# Nanobody design against bacterial GDP-mannose pyrophosphatase

Target sequence: MSDPLAETMLSTETVFNGRLLHVNRDTVRLPNGHETGREYIVHPGAVLVIPVLDDGRLVFERQFRYPLGKSFIELPAGKIDPKEDPLVTGQRELLEETGYTAREWQAVTQLHPCIGYSNEVIHVYLARGLQAGDHRRDEDETLEVFTLSLEEAMQKVMKGEITDAKTVIALFWADKLLQA

Starting nanobody (VHH): QVQLQESGGGLVQAGGSLRLSCAASGRTLFLQIMGWFRKAPGKEREFVAAILLSDGSIYYADSVKGRFAFSRDNAKNTVYLQMNSLKPEDTAVYYCVADLWIRPGIDDPSNYSYWGQGTQVTVSS

Predicted complex (target, then binder):
């Protein structure tokens, strides 16, 4: 039996197809038979990496986020390329953004950052055995790479200095996993 | 603490088949890889097959590709190795292996922290 709350797509149209945002508007039928509109962003998915150095410190980035007009502290993350496995995405993005490769990887969780208007899924990985690698940052990326202990990072979360949702969620997972 | 329990070994005629099973128990939530190695008398441990649990990718040693089939039962934390067209050179103790991390060198036994006690497979001519 299908989900009794499921809505049935009757029609779909692309209402914006930009460089970053791909927006659809569907007409759907609700379980009670009513028809209504649903607008949403189509997203390829992303990977977030929790990179742990041998001394236990985590690798972070500071990156300017234009829509909010300020810089944010984030764990490394990036979009999945067409037909790319999420683990491969994590390895590629870690190298491109921070210059590190990692010897060992653990899939931690998946999270949905914006279920009300996007189908985005973020795959979260823990990575250890970091080594400095040869890296080439994309020419359009400018970011600072730095490290914090888990304790320092959690204090920044509690003080509101780290507010990026995917980073906050991942840090709470790291707090559970690395203290065990 | 992950414990691995193999079963299904035995004696079989050349050309025959066996199915090995390996059940994982303990702290299995974040297992990333499970696989099989084998050791024949006078030889070093040899990679047979492995599966990445996160995406289901399966890898085989060239010597068994096309003859062995790896599968899993997620509900039971159990993996299976169906061994067909067995040859005398497949005779070995087969070890189930697992790890909480994915590392380069899937065929390197040092990359696996957890080992079963082994099950004997003997193929007679």
């Amino acid at each position: 039996m299908s989900d009794p709350l499921a809505e049935t797509m009757l029609s779909t149209e692309t209402v914006f197809n930009g460089r970053l945002l791909h927006v659809n508007r569907d007409t759907v039928r609700l379980p009670n038979g009513h028809e209504t509109g649903r607008e949403y962003i189509v997203h390829p998915g992303a990977v977030l990496v929790i990179p742990v150095l041998d001394d236990g410190r985590l690798v972070f980035e500071r990156q300017f986020r234009y829509p909010l007009g300020k810089s944010f502290i984030e764990l490394p993350a990036g979009k999945i390329d067409p037909k790319e496995d999420p683990l491969v995405t994590g390895q590629r993005e870690l190298l491109e953004e921070t210059g590190y490769t990692a010897r060992e990887w653990q899939a931690v969780t998946q999270l949905h950052p914006c279920i009300g208007y996007s189908n985005e899924v973020i795959h979260v990985y823990l990575a250890r055995g970091l080594q400095a690698g040869d890296h080439r940052r994309d020419e359009d990326e400018t970011l600072e790479v730095f490290t914090l202990s888990l304790e320092e990072a959690m204090q920044k979360v509690m003080k509101g200095e780290i507010t990026d949702a995917k980073t906050v969620i991942a840090l709470f997972w790291a707090d559970k996993l690395l203290q065990a | 603490q992950v414990q691995l329990q193999e079963s299904g070994g035995g004696l079989v005629q050349a050309g025959g088949s066996l199915r090995l099973s390996c059940a994982a128990s303990g702290r299995t939530l974040f297992l990333q890889i499970m696989g099989w190695f084998r050791k024949a008398p006078g030889k070093e441990r040899e990679f047979v097959a492995a599966i990445l649990l996160s995406d289901g990718s399966i890898y085989y040693a060239d010597s068994v590709k096309g003859r062995f089939a790896f599968s899993r039962d997620n509900a039971k934390n159990t993996v299976y190795l169906q061994m067909n067209s067995l040859k005398p050179e497949d005779t070995a103790v087969y070890y189930c292996v697992a790890d909480l991390w994915i590392r380069p060198g899937i065929d390197d036994p040092s990359n696996y922290s957890y080992w079963g006690q082994g099950t004997q497979v003997t193929v007679s001519s």

The site centres on the target's strand from Ala102 to Ala107, with nearby strand residues Leu126 and Arg128, helix residues Leu87, Gln91 and Leu177, and loop residue Asp85. The binder's CDR3 lies along that strand, flanked by CDR1 and CDR2. Numbering is sequential along each chain, not an antibody scheme, and all mutations are in the binder.

Every structure and outcome here reflects how a prediction model sees the interface, not a laboratory measurement. Each candidate is built from and compared with the working design, the best so far.

## 1. S54L

The binder with S54L is predicted to bind less avidly than the working design. Ser54 in CDR2 only grazes the target's Ala107, and with leucine the model finds no reliable binding position. The larger side chain may not fit here. Ser54 stays.

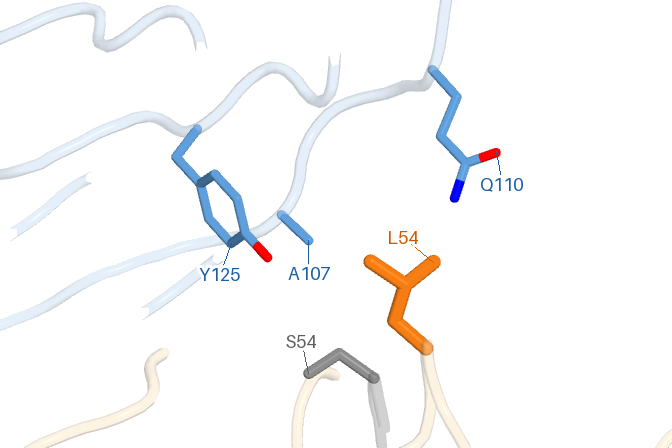
S54L near the target's Ala107, Gln110 and Tyr125, with the old side chain gray, the new one orange and target residues blue. In every panel, a dashed line is a polar contact in that particular model; the description keeps to bonds found in a majority of the models.

## 2. P104I

P104I seems to help predicted binding. Pro104 in CDR3 rests against the target's Arg103. Isoleucine keeps that contact and adds a hydrogen bond between the two backbones, although the binder's Phe30 loses touch with target Gln106 and Val108. Proline has no backbone NH, so replacing it plausibly lets CDR3 pair further along the target strand. Ile104 is carried forward.

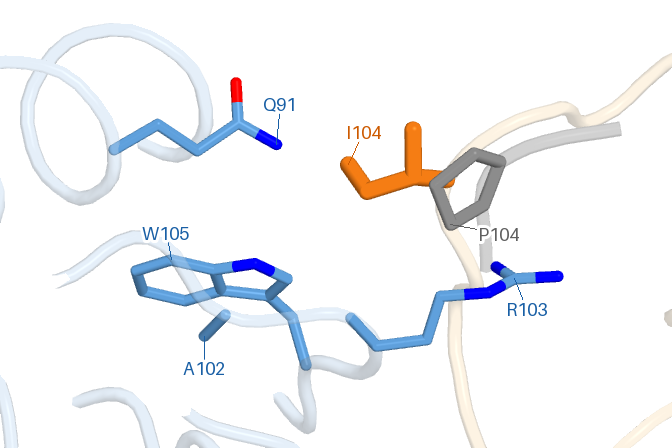
P104I beside the target's Gln91, Ala102, Arg103 and Trp105.

## 3. F30S and W101R

The variant with F30S and W101R is a far weaker predicted binder than the working design. Phe30 in CDR1 touches target Leu177, while Trp101 in CDR3 lies across target Glu104, Trp105, Gln106, Leu126 and Arg128. The variant has no dependable modelled placement. Trading the broad indole ring for a positive charge near Arg128 is a likely cause, but the mutations are not separated. Neither is kept.

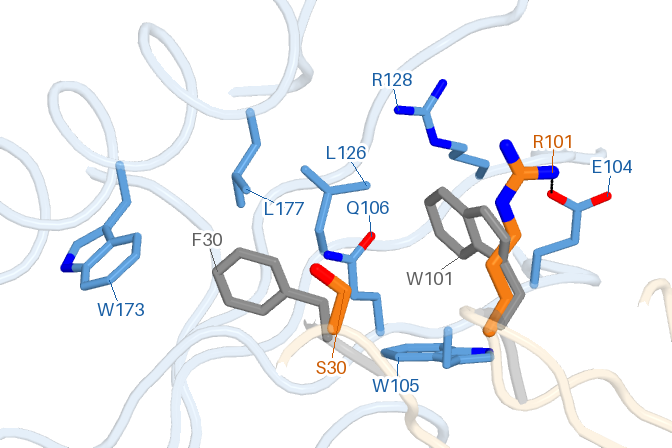
F30S and W101R with the target's Glu104 to Gln106, Leu126, Arg128 and Leu177.

## 4. N111Q

With N111Q, the binder is expected to bind less avidly. Neither side chain at this CDR3 position makes lasting contact with the target. However, the binder's Ile104 loses its backbone bond and packing with target Arg103, while Phe30 regains target Gln106 and Val108. This suggests an indirect effect on the loop's shape. Asn111 stays.

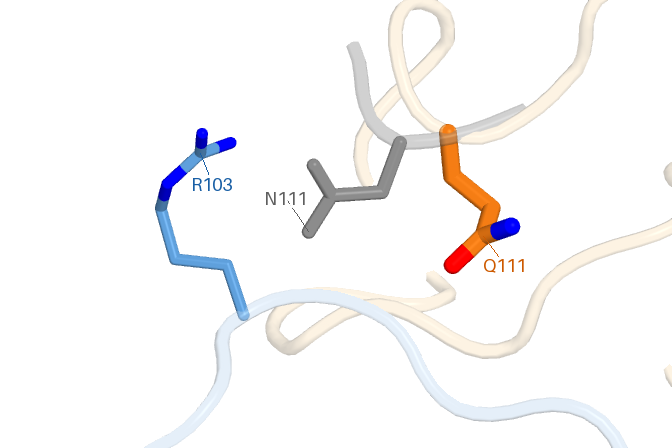
N111Q shown with the target's Arg103.

## 5. I102Q

I102Q appears to hurt predicted binding badly. Ile102 in CDR3 sits against target Leu87 and forms a backbone hydrogen bond with target Trp105. With glutamine, the model cannot place the binder convincingly. Isoleucine is hydrophobic and favors an extended backbone, and the flexible, polar replacement probably serves both roles poorly. Ile102 stays.

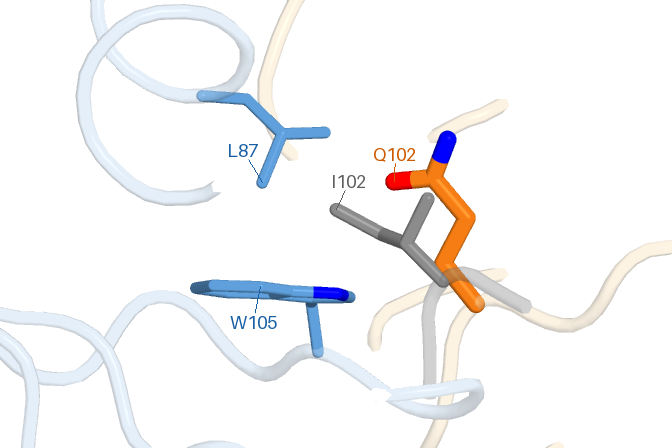
I102Q beside the target's Leu87 and Trp105.

## 6. L100D and I104P

The candidate carrying L100D and I104P is modelled as a weaker binder. In CDR3, Asp100 keeps the backbone hydrogen bond that Leu100 makes to target Gln106. Pro104 still touches target Arg103 but loses the backbone pairing. That fits the earlier comparison at 104, though the aspartate may also contribute. Both mutations are dropped.

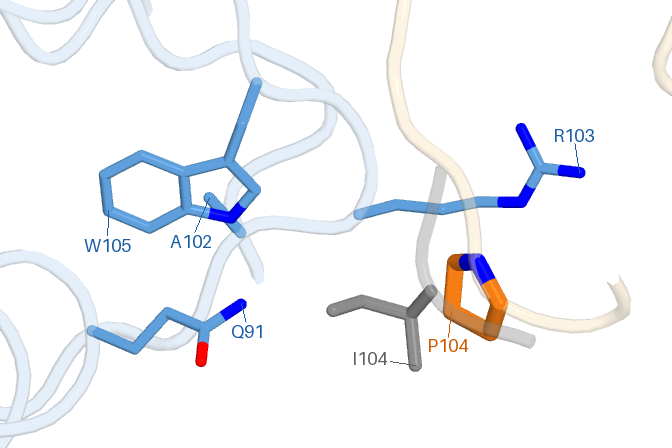
I104P beside the target's Gln91, Ala102, Arg103 and Trp105.

## 7. F30N and L100Y

The binder with F30N and L100Y should, by prediction, bind more avidly than the working design. Asn30 gives up the phenylalanine's contact with target Leu177, and Tyr100 preserves the backbone bond to target Gln106. Elsewhere, the binder's Tyr59 gains a hydrogen bond to target Asp85. Neither mutation can take sole credit, but the Leu177 contact looks dispensable. Both are carried forward.

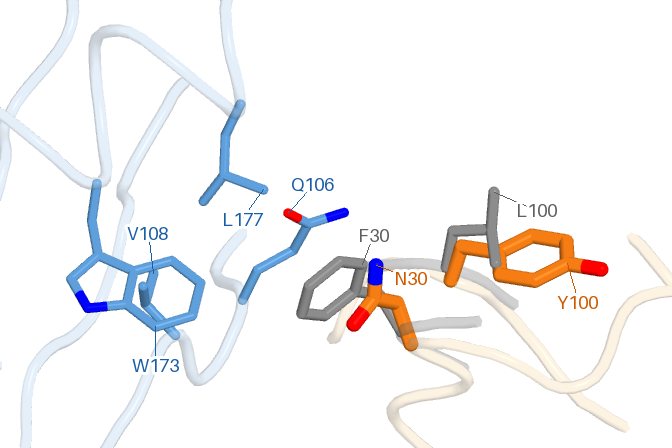
F30N and L100Y near the target's Gln106, Val108, Trp173 and Leu177.

## 8. D55R and I102Q

Together, D55R and I102Q seem to do severe harm to predicted binding. Asp55 in CDR2 only brushes target Pro86 and Tyr125, whereas Ile102 meets target Leu87 and Trp105. No credible complex emerges. I102Q has this effect alone, so the result says little about Arg55. Neither is kept.

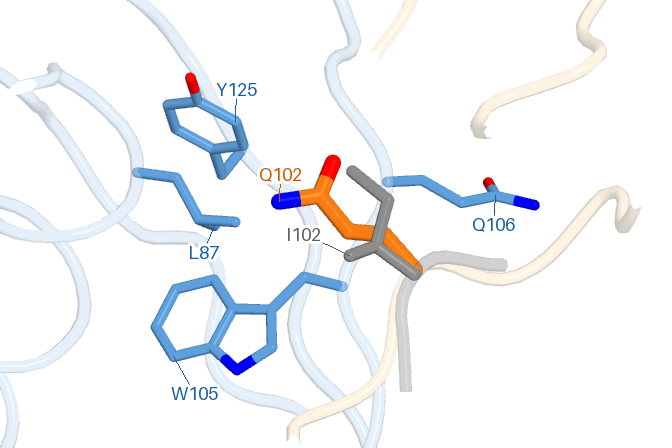
I102Q, laid onto the working design's pose, with the target's Leu87, Trp105, Gln106 and Tyr125.

## 9. L52R and S54A

The variant with L52R and S54A is a stronger predicted binder. In CDR2, Arg52 keeps the leucine's contact with target Leu87 and adds a salt bridge to target Asp85. Ala54 just skims target Ala107. The binder's Tyr59 loses its bond to Asp85, and Gln32 its packing against Ala107.

Arginine's long hydrocarbon stem and charged tip suit a leucine next to an aspartate. That probably explains the gain, though S54A is not tested alone. Both are carried forward.

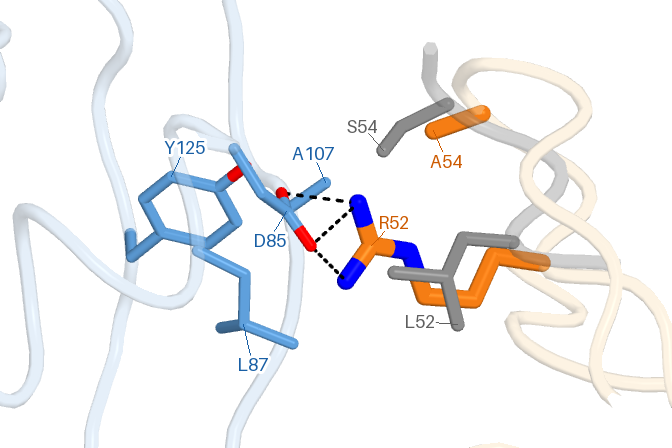
L52R and S54A with the target's Asp85, Leu87, Ala107 and Tyr125.

## 10. W101F

With W101F, the binder is predicted to bind far less avidly. Phenylalanine still reaches target Glu104, Gln106 and Arg128, but misses Trp105 and Leu126. The binder's Tyr100 also loses its backbone bond to Gln106. An aromatic ring alone seems insufficient: this patch appears to need tryptophan's larger surface. Trp101 stays.

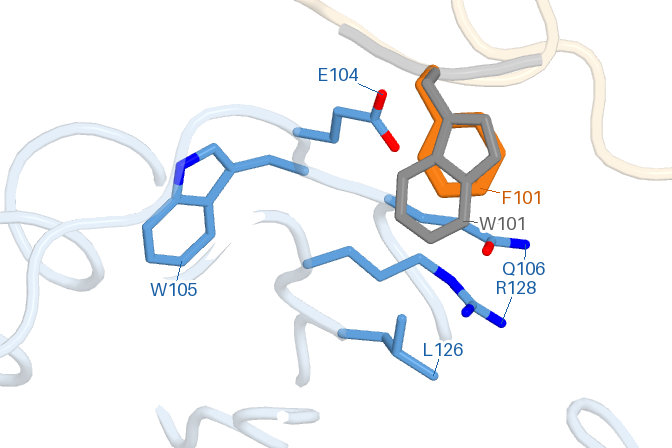
W101F against the target's Glu104, Trp105, Gln106, Leu126 and Arg128.

## 11. Y59H and R103T

Y59H with R103T appears very damaging to predicted binding. Tyr59 in CDR2 has only a glancing contact with target Leu87, while the binder's Arg103 in CDR3 lies against target Glu104 and forms a salt bridge with it. The variant's placement is uncertain. Threonine is short and uncharged, making the lost bridge the likelier cause, though Y59H may share the blame. Both are dropped.

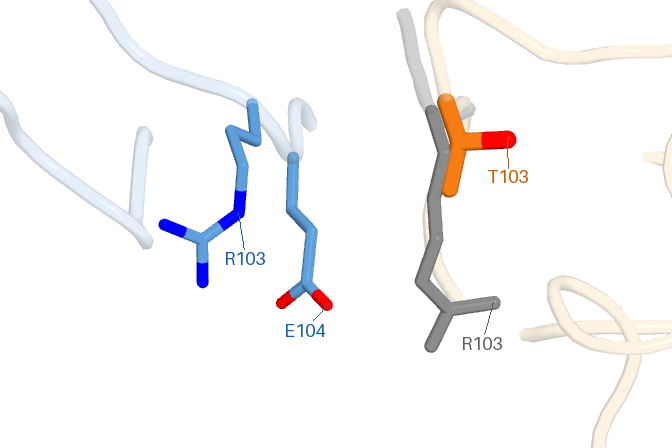
The binder's R103T beside the target's Arg103 and Glu104.

## 12. S57K and Y100F

The candidate with S57K and Y100F is computed to be a stronger binder. Ser57 in CDR2 makes no consistent contact, whereas Lys57 reaches target Asp85. Phe100 retains the backbone bond to target Gln106, which needs no side-chain hydroxyl. Extra positive charge near Asp85 may help, but this model shows only packing there, and the mutations are not separated. Both are carried forward.

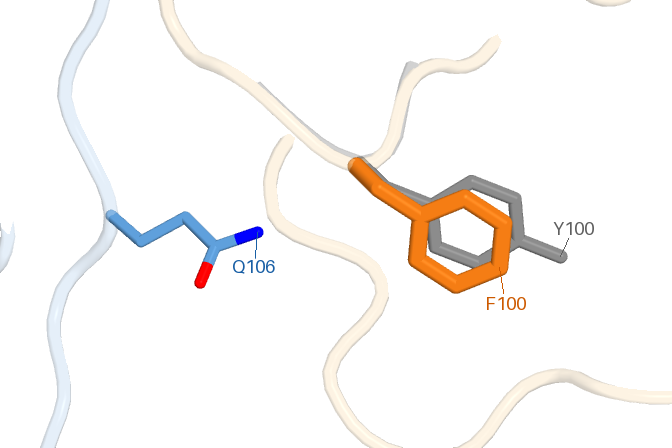
Y100F beside the target's Gln106.

## 13. Q32E and Y59K

The binder with Q32E and Y59K is expected to bind much less avidly. Like Gln32 in CDR1, Glu32 rests on target Gln106 and hydrogen-bonds to the backbone of target Ala107. Lys59 loses the tyrosine's faint contact with target Asp85. Meanwhile, the binder's Lys57 gains a salt bridge to Asp85, and Ile102 regains contact with target Leu87. These contacts do not explain the drop. Neither mutation is kept.

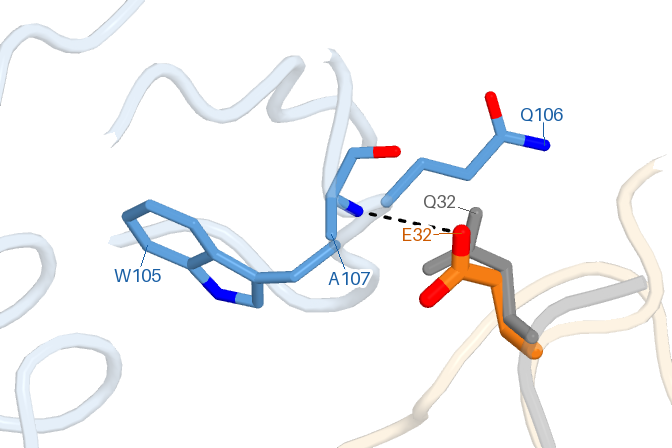
Q32E beside the target's Trp105, Gln106 and Ala107.

## 14. I58T and I104P

The pairing of I58T and I104P seems to hurt predicted binding. Position 58 in CDR2 stays clear of the target with either residue. Pro104 again loses the backbone bond to target Arg103 and now hardly meets it. A salt bridge from the binder's Lys57 to target Asp85 appears, but seemingly cannot compensate. Proline is the probable culprit, and both mutations are dropped.

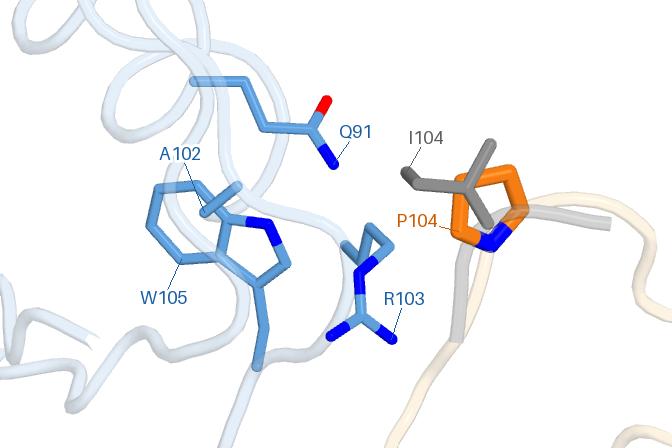
I104P near the target's Gln91, Ala102, Arg103 and Trp105.

## 15. Q32G and I102T

The variant with Q32G and I102T is a much weaker predicted binder. Glycine removes the side chain that meets target Gln106 and Ala107. Threonine keeps isoleucine's branching beside the backbone bond to target Trp105, but is smaller and polar. The model settles on no trustworthy arrangement, and either change could be responsible. Neither is kept.

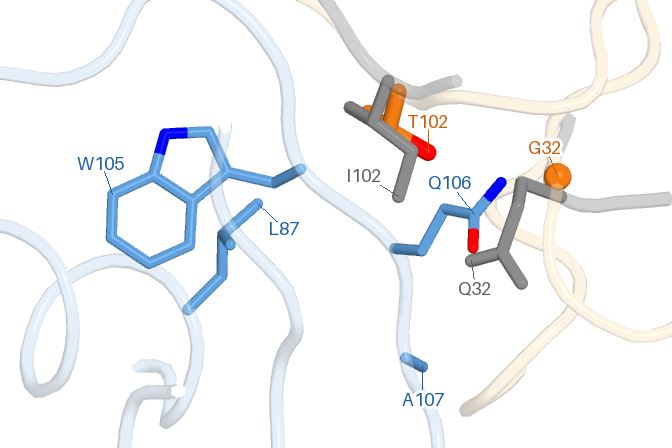
Q32G and I102T, laid onto the working design's pose, with the target's Leu87, Trp105, Gln106 and Ala107.

## The best design

Candidate 12 is the best overall, with a confidently modelled interface and far better predicted binding than the start. It carries F30N, L52R, S54A, S57K, L100F and P104I.

Final sequence: QVQLQESGGGLVQAGGSLRLSCAASGRTLNLQIMGWFRKAPGKEREFVAAIRLADGKIYYADSVKGRFAFSRDNAKNTVYLQMNSLKPEDTAVYYCVADFWIRIGIDDPSNYSYWGQGTQVTVSS

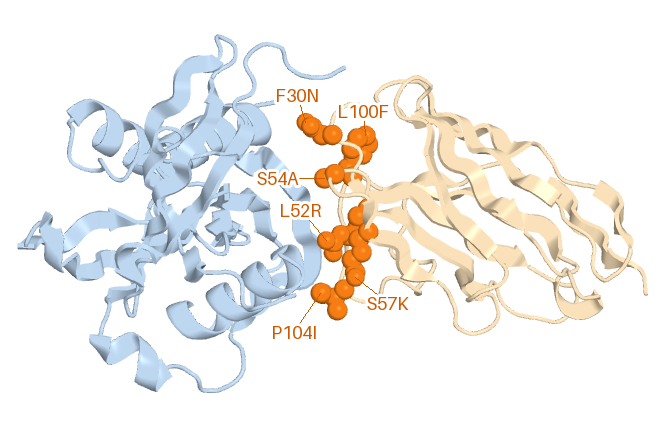
The final complex, with the target pale blue, the binder pale orange and side chains that differ from the start as orange spheres.

## What this target wants

The predictions favor a CDR3 that follows the target strand, with binder positions 100, 102 and 104 making backbone hydrogen bonds to target Gln106, Trp105 and Arg103. Tryptophan at binder position 101 has the clearest side-chain support, spanning the strand, Leu126 and Arg128. Isoleucine suits 102 and 104, an aromatic residue fits at 100, and the binder's Arg103 complements target Glu104.

Evidence outside CDR3 comes mostly from paired mutations. It favors binder Arg52 and Lys57 near target Asp85, a small residue at 54, and retaining Gln32 against target Gln106 and Ala107. Binder position 30 need not be hydrophobic.

The predictions argue against proline at 104, a smaller ring at 101, polar replacements at 102 and bulk at 54. They also favor keeping the binder's Asn111, even though it makes no steady contact with the target.